Client: The target is the DUF1798 domain-containing protein from Staphylococcus felis: MVSNLNQDLLLIKERYTLARNGYQFDFDNEIKPFVQRVDHHMSEFKRYEHEVLGIQYFNQTHFNNLIQLIEDLSITCHYPKTSLKIFMNQYKTVQHHIQMLQ

The starting nanobody, numbered sequentially along its chain, is: EVQLVESGGGLVQPGGSLRLSCAASGFDIRIFAMSWVRQAPGKGLEWIGRIRFLDRTDYNPSLKSLVTISRDNSKNTLYLQMNSLRAEDTATYYCARLPMFLQSAPGYNLALYDYWGQGTTVTVSS

Here is the predicted structure of the unmutated complex.
Amino acid sequence: MVSNLNQDLLLIKERYTLARNGYQFDFDNEIKPFVQRVDHHMSEFKRYEHEVLGIQYFNQTHFNNLIQLIEDLSITCHYPKTSLKIFMNQYKTVQHHIQMLQ
Amino acid sequence: EVQLVESGGGLVQPGGSLRLSCAASGFDIRIFAMSWVRQAPGKGLEWIGRIRFLDRTDYNPSLKSLVTISRDNSKNTLYLQMNSLRAEDTATYYCARLPMFLQSAPGYNLALYDYWGQGTTVTVSS
């Protein structure tokens, strides 16, 4: 569960780095399959909501925010127009939330 | 320049059906979340539904059985199909876009939308 989240976050950062360096992702062969992979992992993660909300200091707001941010990042990481400041703030927030689950 | 232009409004009899269009320019509708919103005369704005990345949709629960949102990526156009129309569906219908970094934000929060069309008017009357 958490290992998939960590792996997806690392891939998100790698894709954003590639996009900022000029790589143009193909929508049908690269972007769409990646977003579908992340969506699948998020649907699996949602099934553990009860267990996750039992973790001290991890509440419903953290749970909803983690899912929303990863889903948004899985799309925006492919586009260099995505602000570096916004991307890194969202990335660090997700990283912190995942740390709380470990 | 981002522009949204709604069309397809008009007079429809109760029980009828209508499809509205929202022609988008200046951005790729595949990668932005977009909503339909309506305003009946003298009333506030009412969120109808949204289409997101991978054509995932969510709807106002009170309208879900009556409406379908779709898009045609080759025409960069968003659609609202409305069925079994009633007098209370008389309204001005708008399309609106969420910023890319808010694609998973709650669709019903209308303050989040960065671009709006000028609207198209639907009148449901005998």

Consultant: Every structure and every change in binding described here is a prediction rather than a measurement.

Client: The first step is F53→D in the binder's CDR2, where the phenylalanine rests against target F27, V35 and I75. How does it affect affinity?

Consultant: Predicted affinity decreases, so the starting design remains the baseline. The variant cannot be placed reliably on the target, but a small, charged aspartate is probably a poor match for that hydrophobic patch.

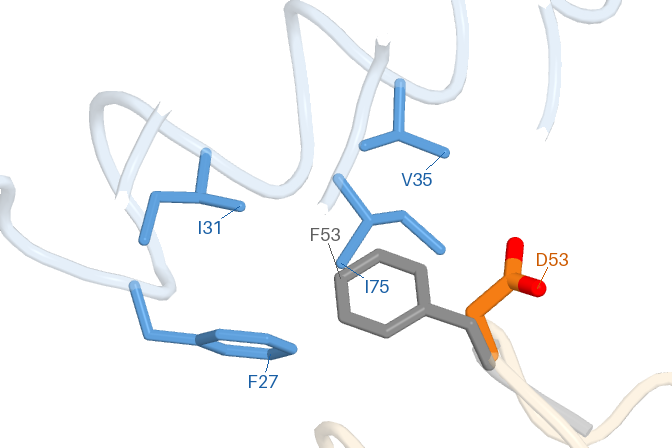
F53→D near target F27, I31, V35 and I75, with the old side chain in gray, the new one in orange and target residues in blue. Throughout, dashed lines are the polar contacts of just the one model drawn; the text follows the consensus of the predictions, so the two can differ.

Client: In CDR3, binder M100 lies against target T76 and Y79. Does M100→V improve on the baseline?

Consultant: No, predicted binding is on a par, and methionine stays. Valine keeps Y79 but loses T76, while binder F32 replaces binder I31 against Y79. The contacts seem to rearrange with little net effect.

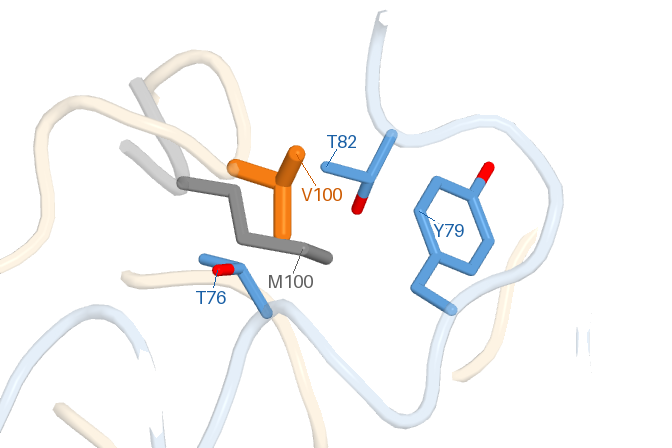
M100→V beside target T76, Y79 and T82.

Client: The backbone of binder Q103, in CDR3, hydrogen-bonds to target D72. Would Q103→G make a stronger or a weaker candidate?

Consultant: Much stronger, the predictions suggest, and it becomes the baseline. The bond to D72 survives, and binder F101 gains a backbone hydrogen bond to target Q90. Glycine allows backbone angles that other residues disfavor, which may let the loop settle more comfortably.

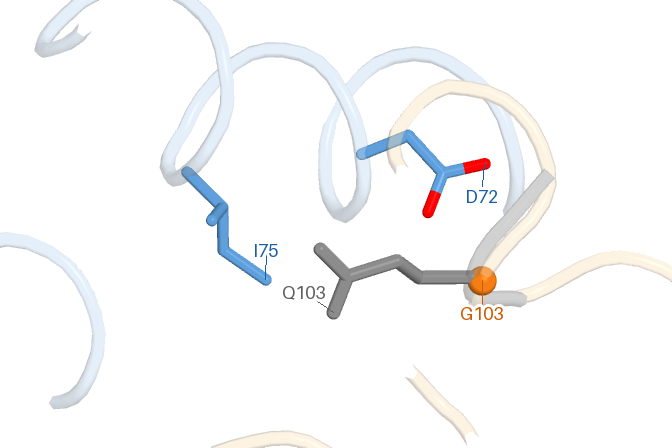
Q103→G beside target D72 and I75.

Client: Binder P106, further along CDR3, only grazes target Q68. What does P106→A do to affinity?

Consultant: Computed affinity falls sharply, and no dependable bound arrangement emerges. So faint a contact doesn't explain the loss. Proline restricts the backbone, so its role may be to hold the loop in shape.

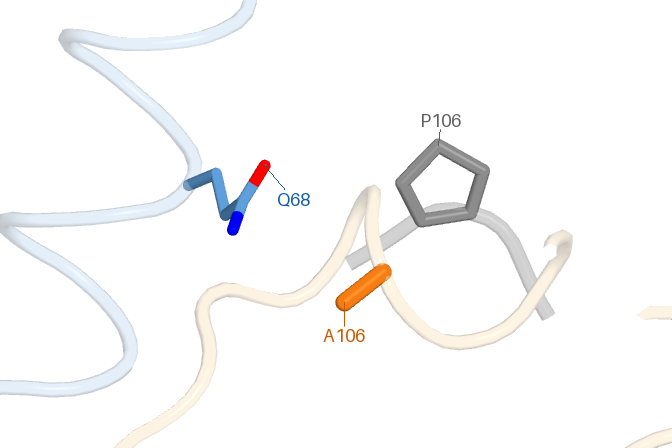
P106→A laid onto the earlier design's pose, near target Q68.

Client: Binder R52, in CDR2, forms a salt bridge with target E71. Does the R52→Y version bind better than the baseline?

Consultant: No, predicted binding declines steeply. Tyrosine hydrogen-bonds to target D72 and leans on I75, but the salt bridge is gone, and binder R56 loses its packing against target D39. The new contacts apparently cannot replace a positive charge facing this acidic surface.

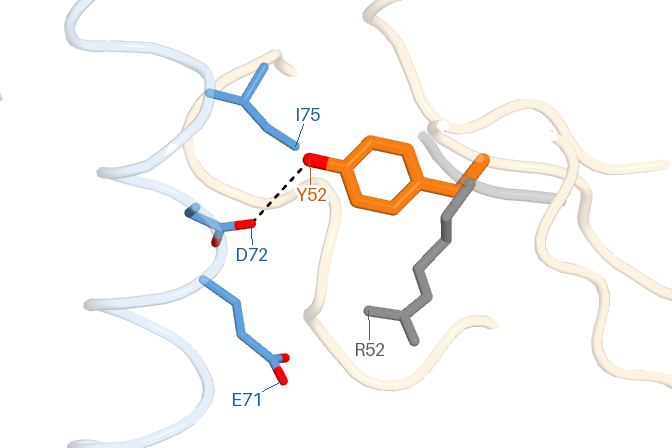
R52→Y with target E71, D72 and I75.

Client: In CDR1, binder I31 sits against target Y79. Is I31→V a stronger or a weaker candidate?

Consultant: Stronger, as modelled, so V31 joins G103 in the baseline. Valine touches target F27 as well as Y79, and binder F53 picks up target K32. Trimming one carbon while staying hydrophobic may let the neighboring loops fit more closely.

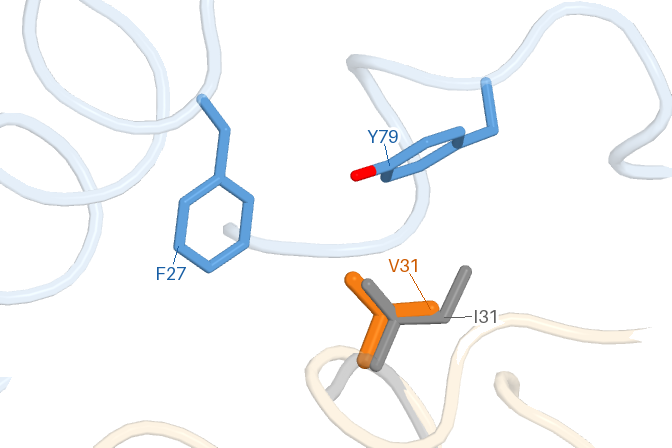
Binder I31→V with target F27 and Y79.

Client: Next door, binder R30 contacts target F27. Evaluate the effect of R30→Y on affinity.

Consultant: Expected affinity drops a long way. Tyrosine still meets F27, but binder V31 parts from that residue, binder F53 loses target K32, and binder G103 loses its backbone bond to target D72. A rigid ring in place of a flexible chain may shift how the whole binder sits.

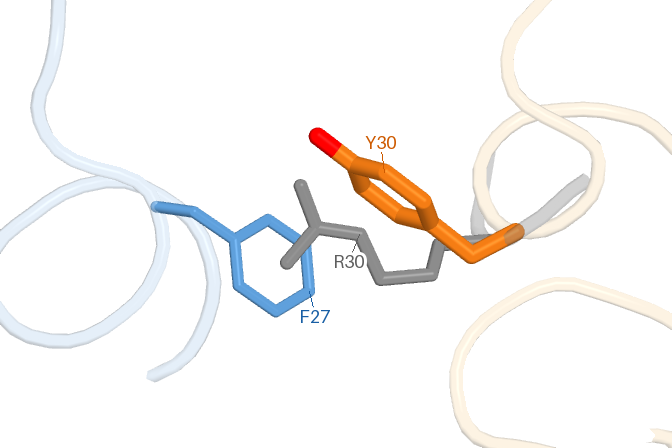
R30→Y next to target F27.

Client: Binder S104, in CDR3, rests on target Q68 and hydrogen-bonds to target D72 through both backbone and side chain. Does S104→D improve binding?

Consultant: No, modelled binding declines greatly, with no trustworthy placement on the target. The likely trouble is that a hydroxyl able to donate a hydrogen bond to D72 becomes a negative charge that repels it.

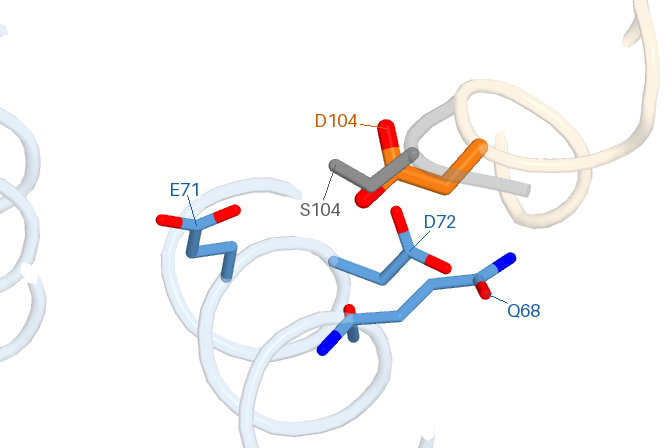
S104→D among target Q68, E71 and D72.

Client: In the current baseline, binder M100 touches target I75, T76 and Y79. Would M100→L be stronger or weaker?

Consultant: Weaker, by prediction. Leucine holds T76 and Y79 but gives up I75. Methionine's unbranched chain may reach across this patch better, although valine's even result on the starting design suggests that branching is not always costly.

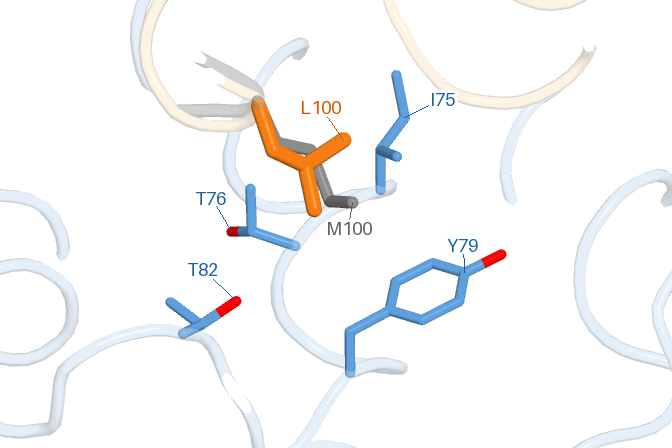
M100→L with target I75, T76, Y79 and T82.

Client: Binder V31 lies against target F27 and Y79. How does the substitution V31→F affect affinity?

Consultant: Predicted affinity decreases sharply. The ring keeps those partners and adds the target's own I31, while binder F32 reaches Y79. However, binder R52 loses its salt bridge to target E71, binder F53 leaves target K32, and binder M100 leaves target I75. The extra bulk seems to gain local contact by prying other parts loose.

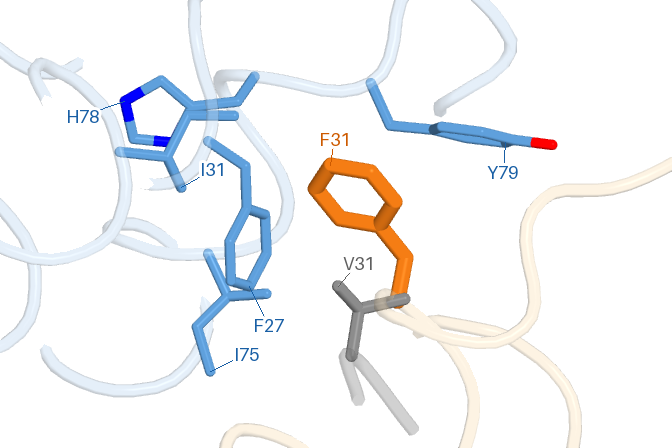
V31→F amid target F27, I31, I75, H78 and Y79.

Client: Back at binder P106, with its faint contact to target Q68, does P106→H bind better than the baseline?

Consultant: No, computed binding is far poorer, and the bound position is uncertain. With both small alanine and larger histidine faring badly, losing proline's backbone constraint is a likelier cause than size.

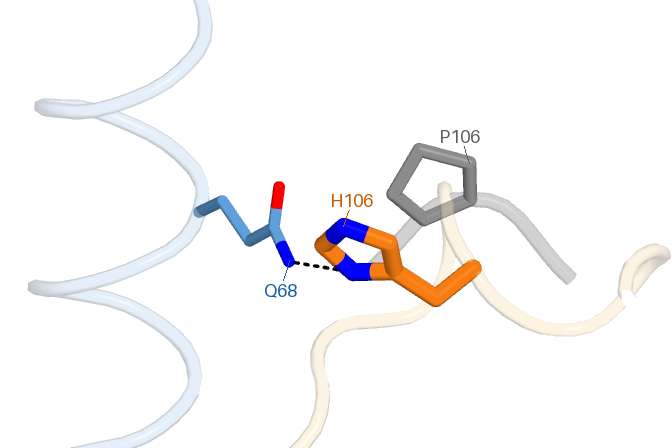
P106→H near target Q68.

Client: Binder L102, in CDR3, just brushes target Q68 and D72. Is L102→D a stronger or a weaker prospect?

Consultant: Far weaker in the predictions, which offer no reliable view of its contacts. Aspartate would bring a negative charge close to D72, and it may also remove hydrophobic support that the loop needs.

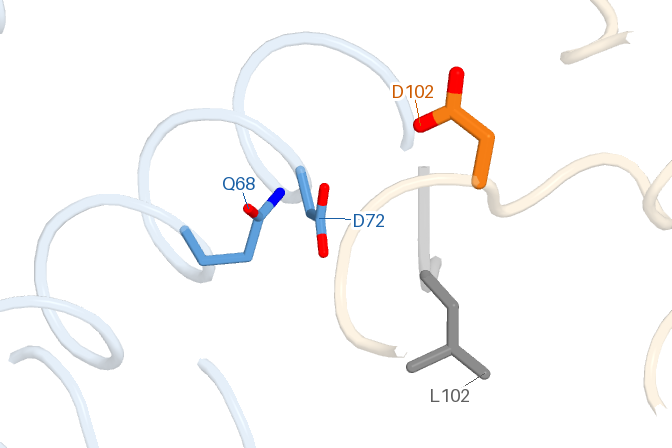
L102→D near target Q68 and D72.

Client: This step applies P106→A to the baseline that now carries V31, where the proline still skims target Q68. What is the effect on affinity?

Consultant: Modelled affinity again falls steeply, without a convincing bound arrangement. The gain in CDR1 apparently does not relieve CDR3 of its need for proline.

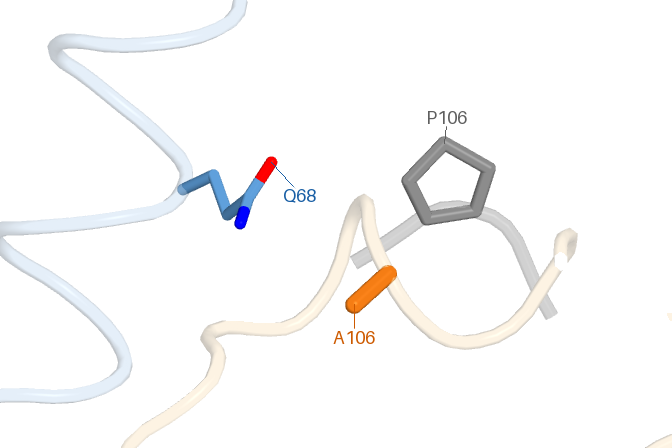
P106→A superimposed on the earlier design's pose, with target Q68.

Client: Binder F53 now nestles among target F27, K32, V35 and I75. Does F53→W improve binding?

Consultant: No, predicted binding declines heavily. Tryptophan keeps V35 and I75 and meets target E71, but loses F27 and K32. Binder L54 also moves from target K32 to D39. The larger ring probably cannot sit where phenylalanine does, so shape seems to matter alongside hydrophobicity.

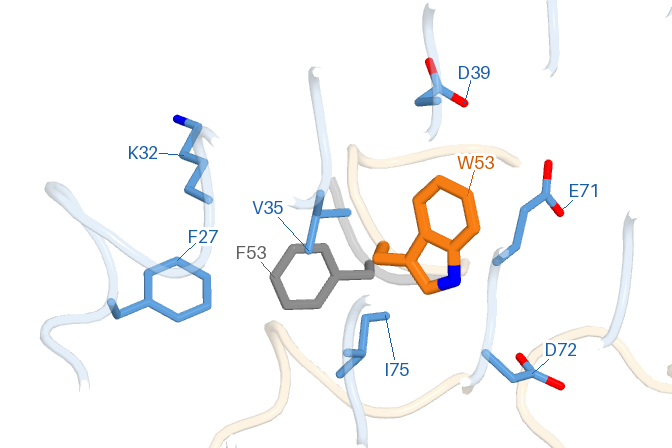
F53→W with target F27, K32, V35, D39, E71, D72 and I75.

Client: Binder F101, in CDR3, presses on target I86, and its backbone bonds to target Q90. Would F101→E be stronger or weaker?

Consultant: Weaker, as computed. Glutamate makes only glancing contact with target D72, T76, I86 and Q90, though binder L54 gains target D39. A charged side chain is presumably a poor substitute for a ring against nonpolar I86.

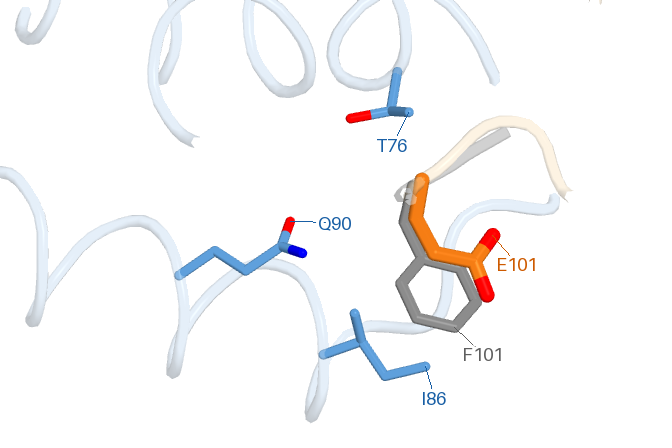
F101→E beside target T76, I86 and Q90.

Client: Evaluate L102→H in the binder, where leucine lightly touches target Q68 and D72.

Consultant: Expected affinity decreases greatly. Histidine only grazes D72, and the backbone bonds from binder F101 to target Q90 and from binder G103 to D72 disappear, as does binder F53's contact with target K32. Together with the aspartate result, this suggests that leucine supports the loop's shape despite touching the target so little.

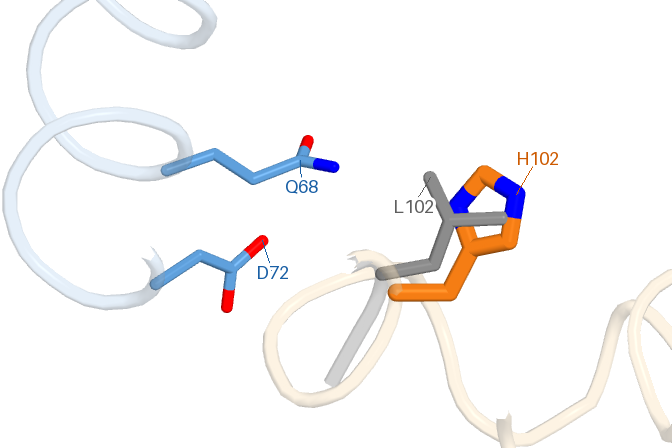
L102→H near target Q68 and D72.

Client: Binder S104 contacts target Q68 and bonds to target D72 by its hydroxyl and backbone. Does S104→G improve on the baseline?

Consultant: No, modelled binding is much worse. Glycine retains only the backbone bond, while binder G103 loses its own bond to D72 and binder R52 loses its salt bridge to target E71. Since glycine adds no charge, the hydroxyl itself appears important, beyond any repulsion that aspartate brings.

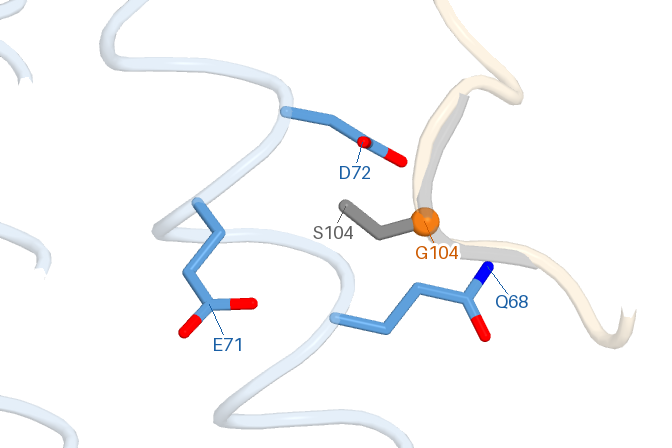
S104→G among target Q68, E71 and D72.

Client: Binder A105, in CDR3, makes marginal contact with target Q68 and D72. Is A105→D stronger or weaker?

Consultant: Much weaker, the predictions indicate, and its placement is too uncertain to read contacts from. As at binder positions 102 and 104, an aspartate near target D72 probably meets repulsion, though crowding could also contribute.

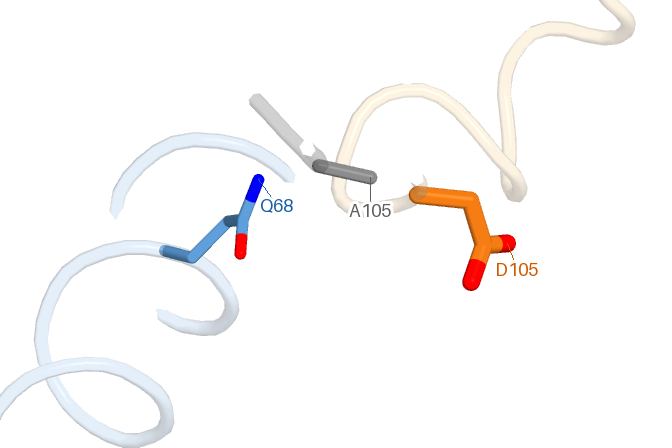
A105→D next to target Q68.

Client: Binder F101 has its ring against target I86 and its backbone bonded to target Q90. How does F101→Y affect affinity?

Consultant: Predicted affinity increases, and Y101 enters the baseline. Tyrosine preserves the packing and the backbone bond, so the contacts don't explain the gain. Its hydroxyl may simply suit a partly exposed position while the ring still covers I86.

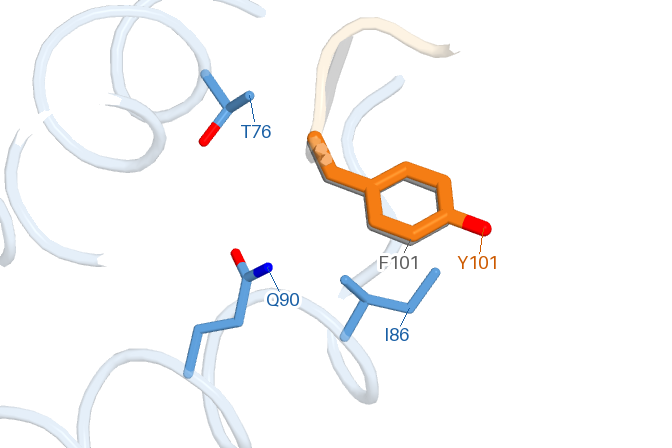
F101→Y beside target T76, I86 and Q90.

Client: Which design comes out best overall?

Consultant: The one carrying I31→V, F101→Y and Q103→G, which has a confidently modelled interface and is predicted to bind far better than the start: EVQLVESGGGLVQPGGSLRLSCAASGFDIRVFAMSWVRQAPGKGLEWIGRIRFLDRTDYNPSLKSLVTISRDNSKNTLYLQMNSLRAEDTATYYCARLPMYLGSAPGYNLALYDYWGQGTTVTVSS

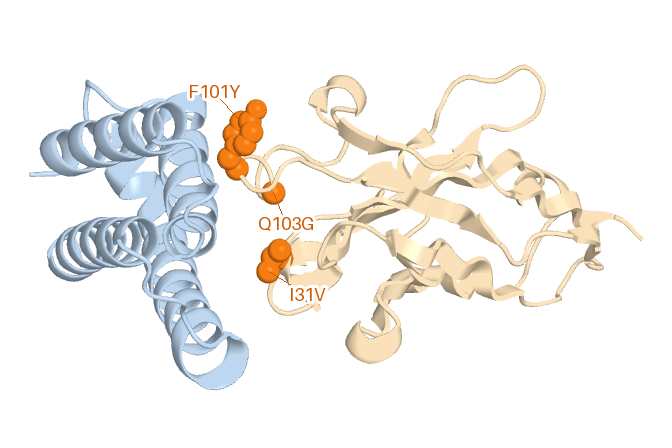
The whole final complex, with the target in pale blue, the binder in pale orange and the side chains that differ from the start as orange spheres.

Client: What does this target want from a binder?

Consultant: The predictions favor closely fitted hydrophobic side chains on a mostly helical site. Binder F53 covers target F27, I31, K32, V35 and I75, with binder L54 alongside on target K32, V35 and Q36. Flexible R30 and small V31 in the binder meet target F27. Binder M100 spans target I75, T76 and Y79, and an aromatic ring at binder position 101, preferably tyrosine, lies on target I86 while its backbone bonds to Q90.

For the target's acidic residues, they favor positive charges and hydrogen-bond donors. Binder R52 pairs with target E71, and binder R56 with target D39. In the final design, binder S104 bonds to target E71 and D72, and the backbone of binder G103 also holds D72. The binder's L102 and P106 appear worth keeping for loop shape, however little they touch.

The predictions disfavor acidic side chains at binder positions 53, 101, 102, 104 and 105, larger rings at 31 and 53, and tyrosine in place of the arginines at 30 and 52. They favor preserving the fit of all the loops together over adding a local contact that loosens others.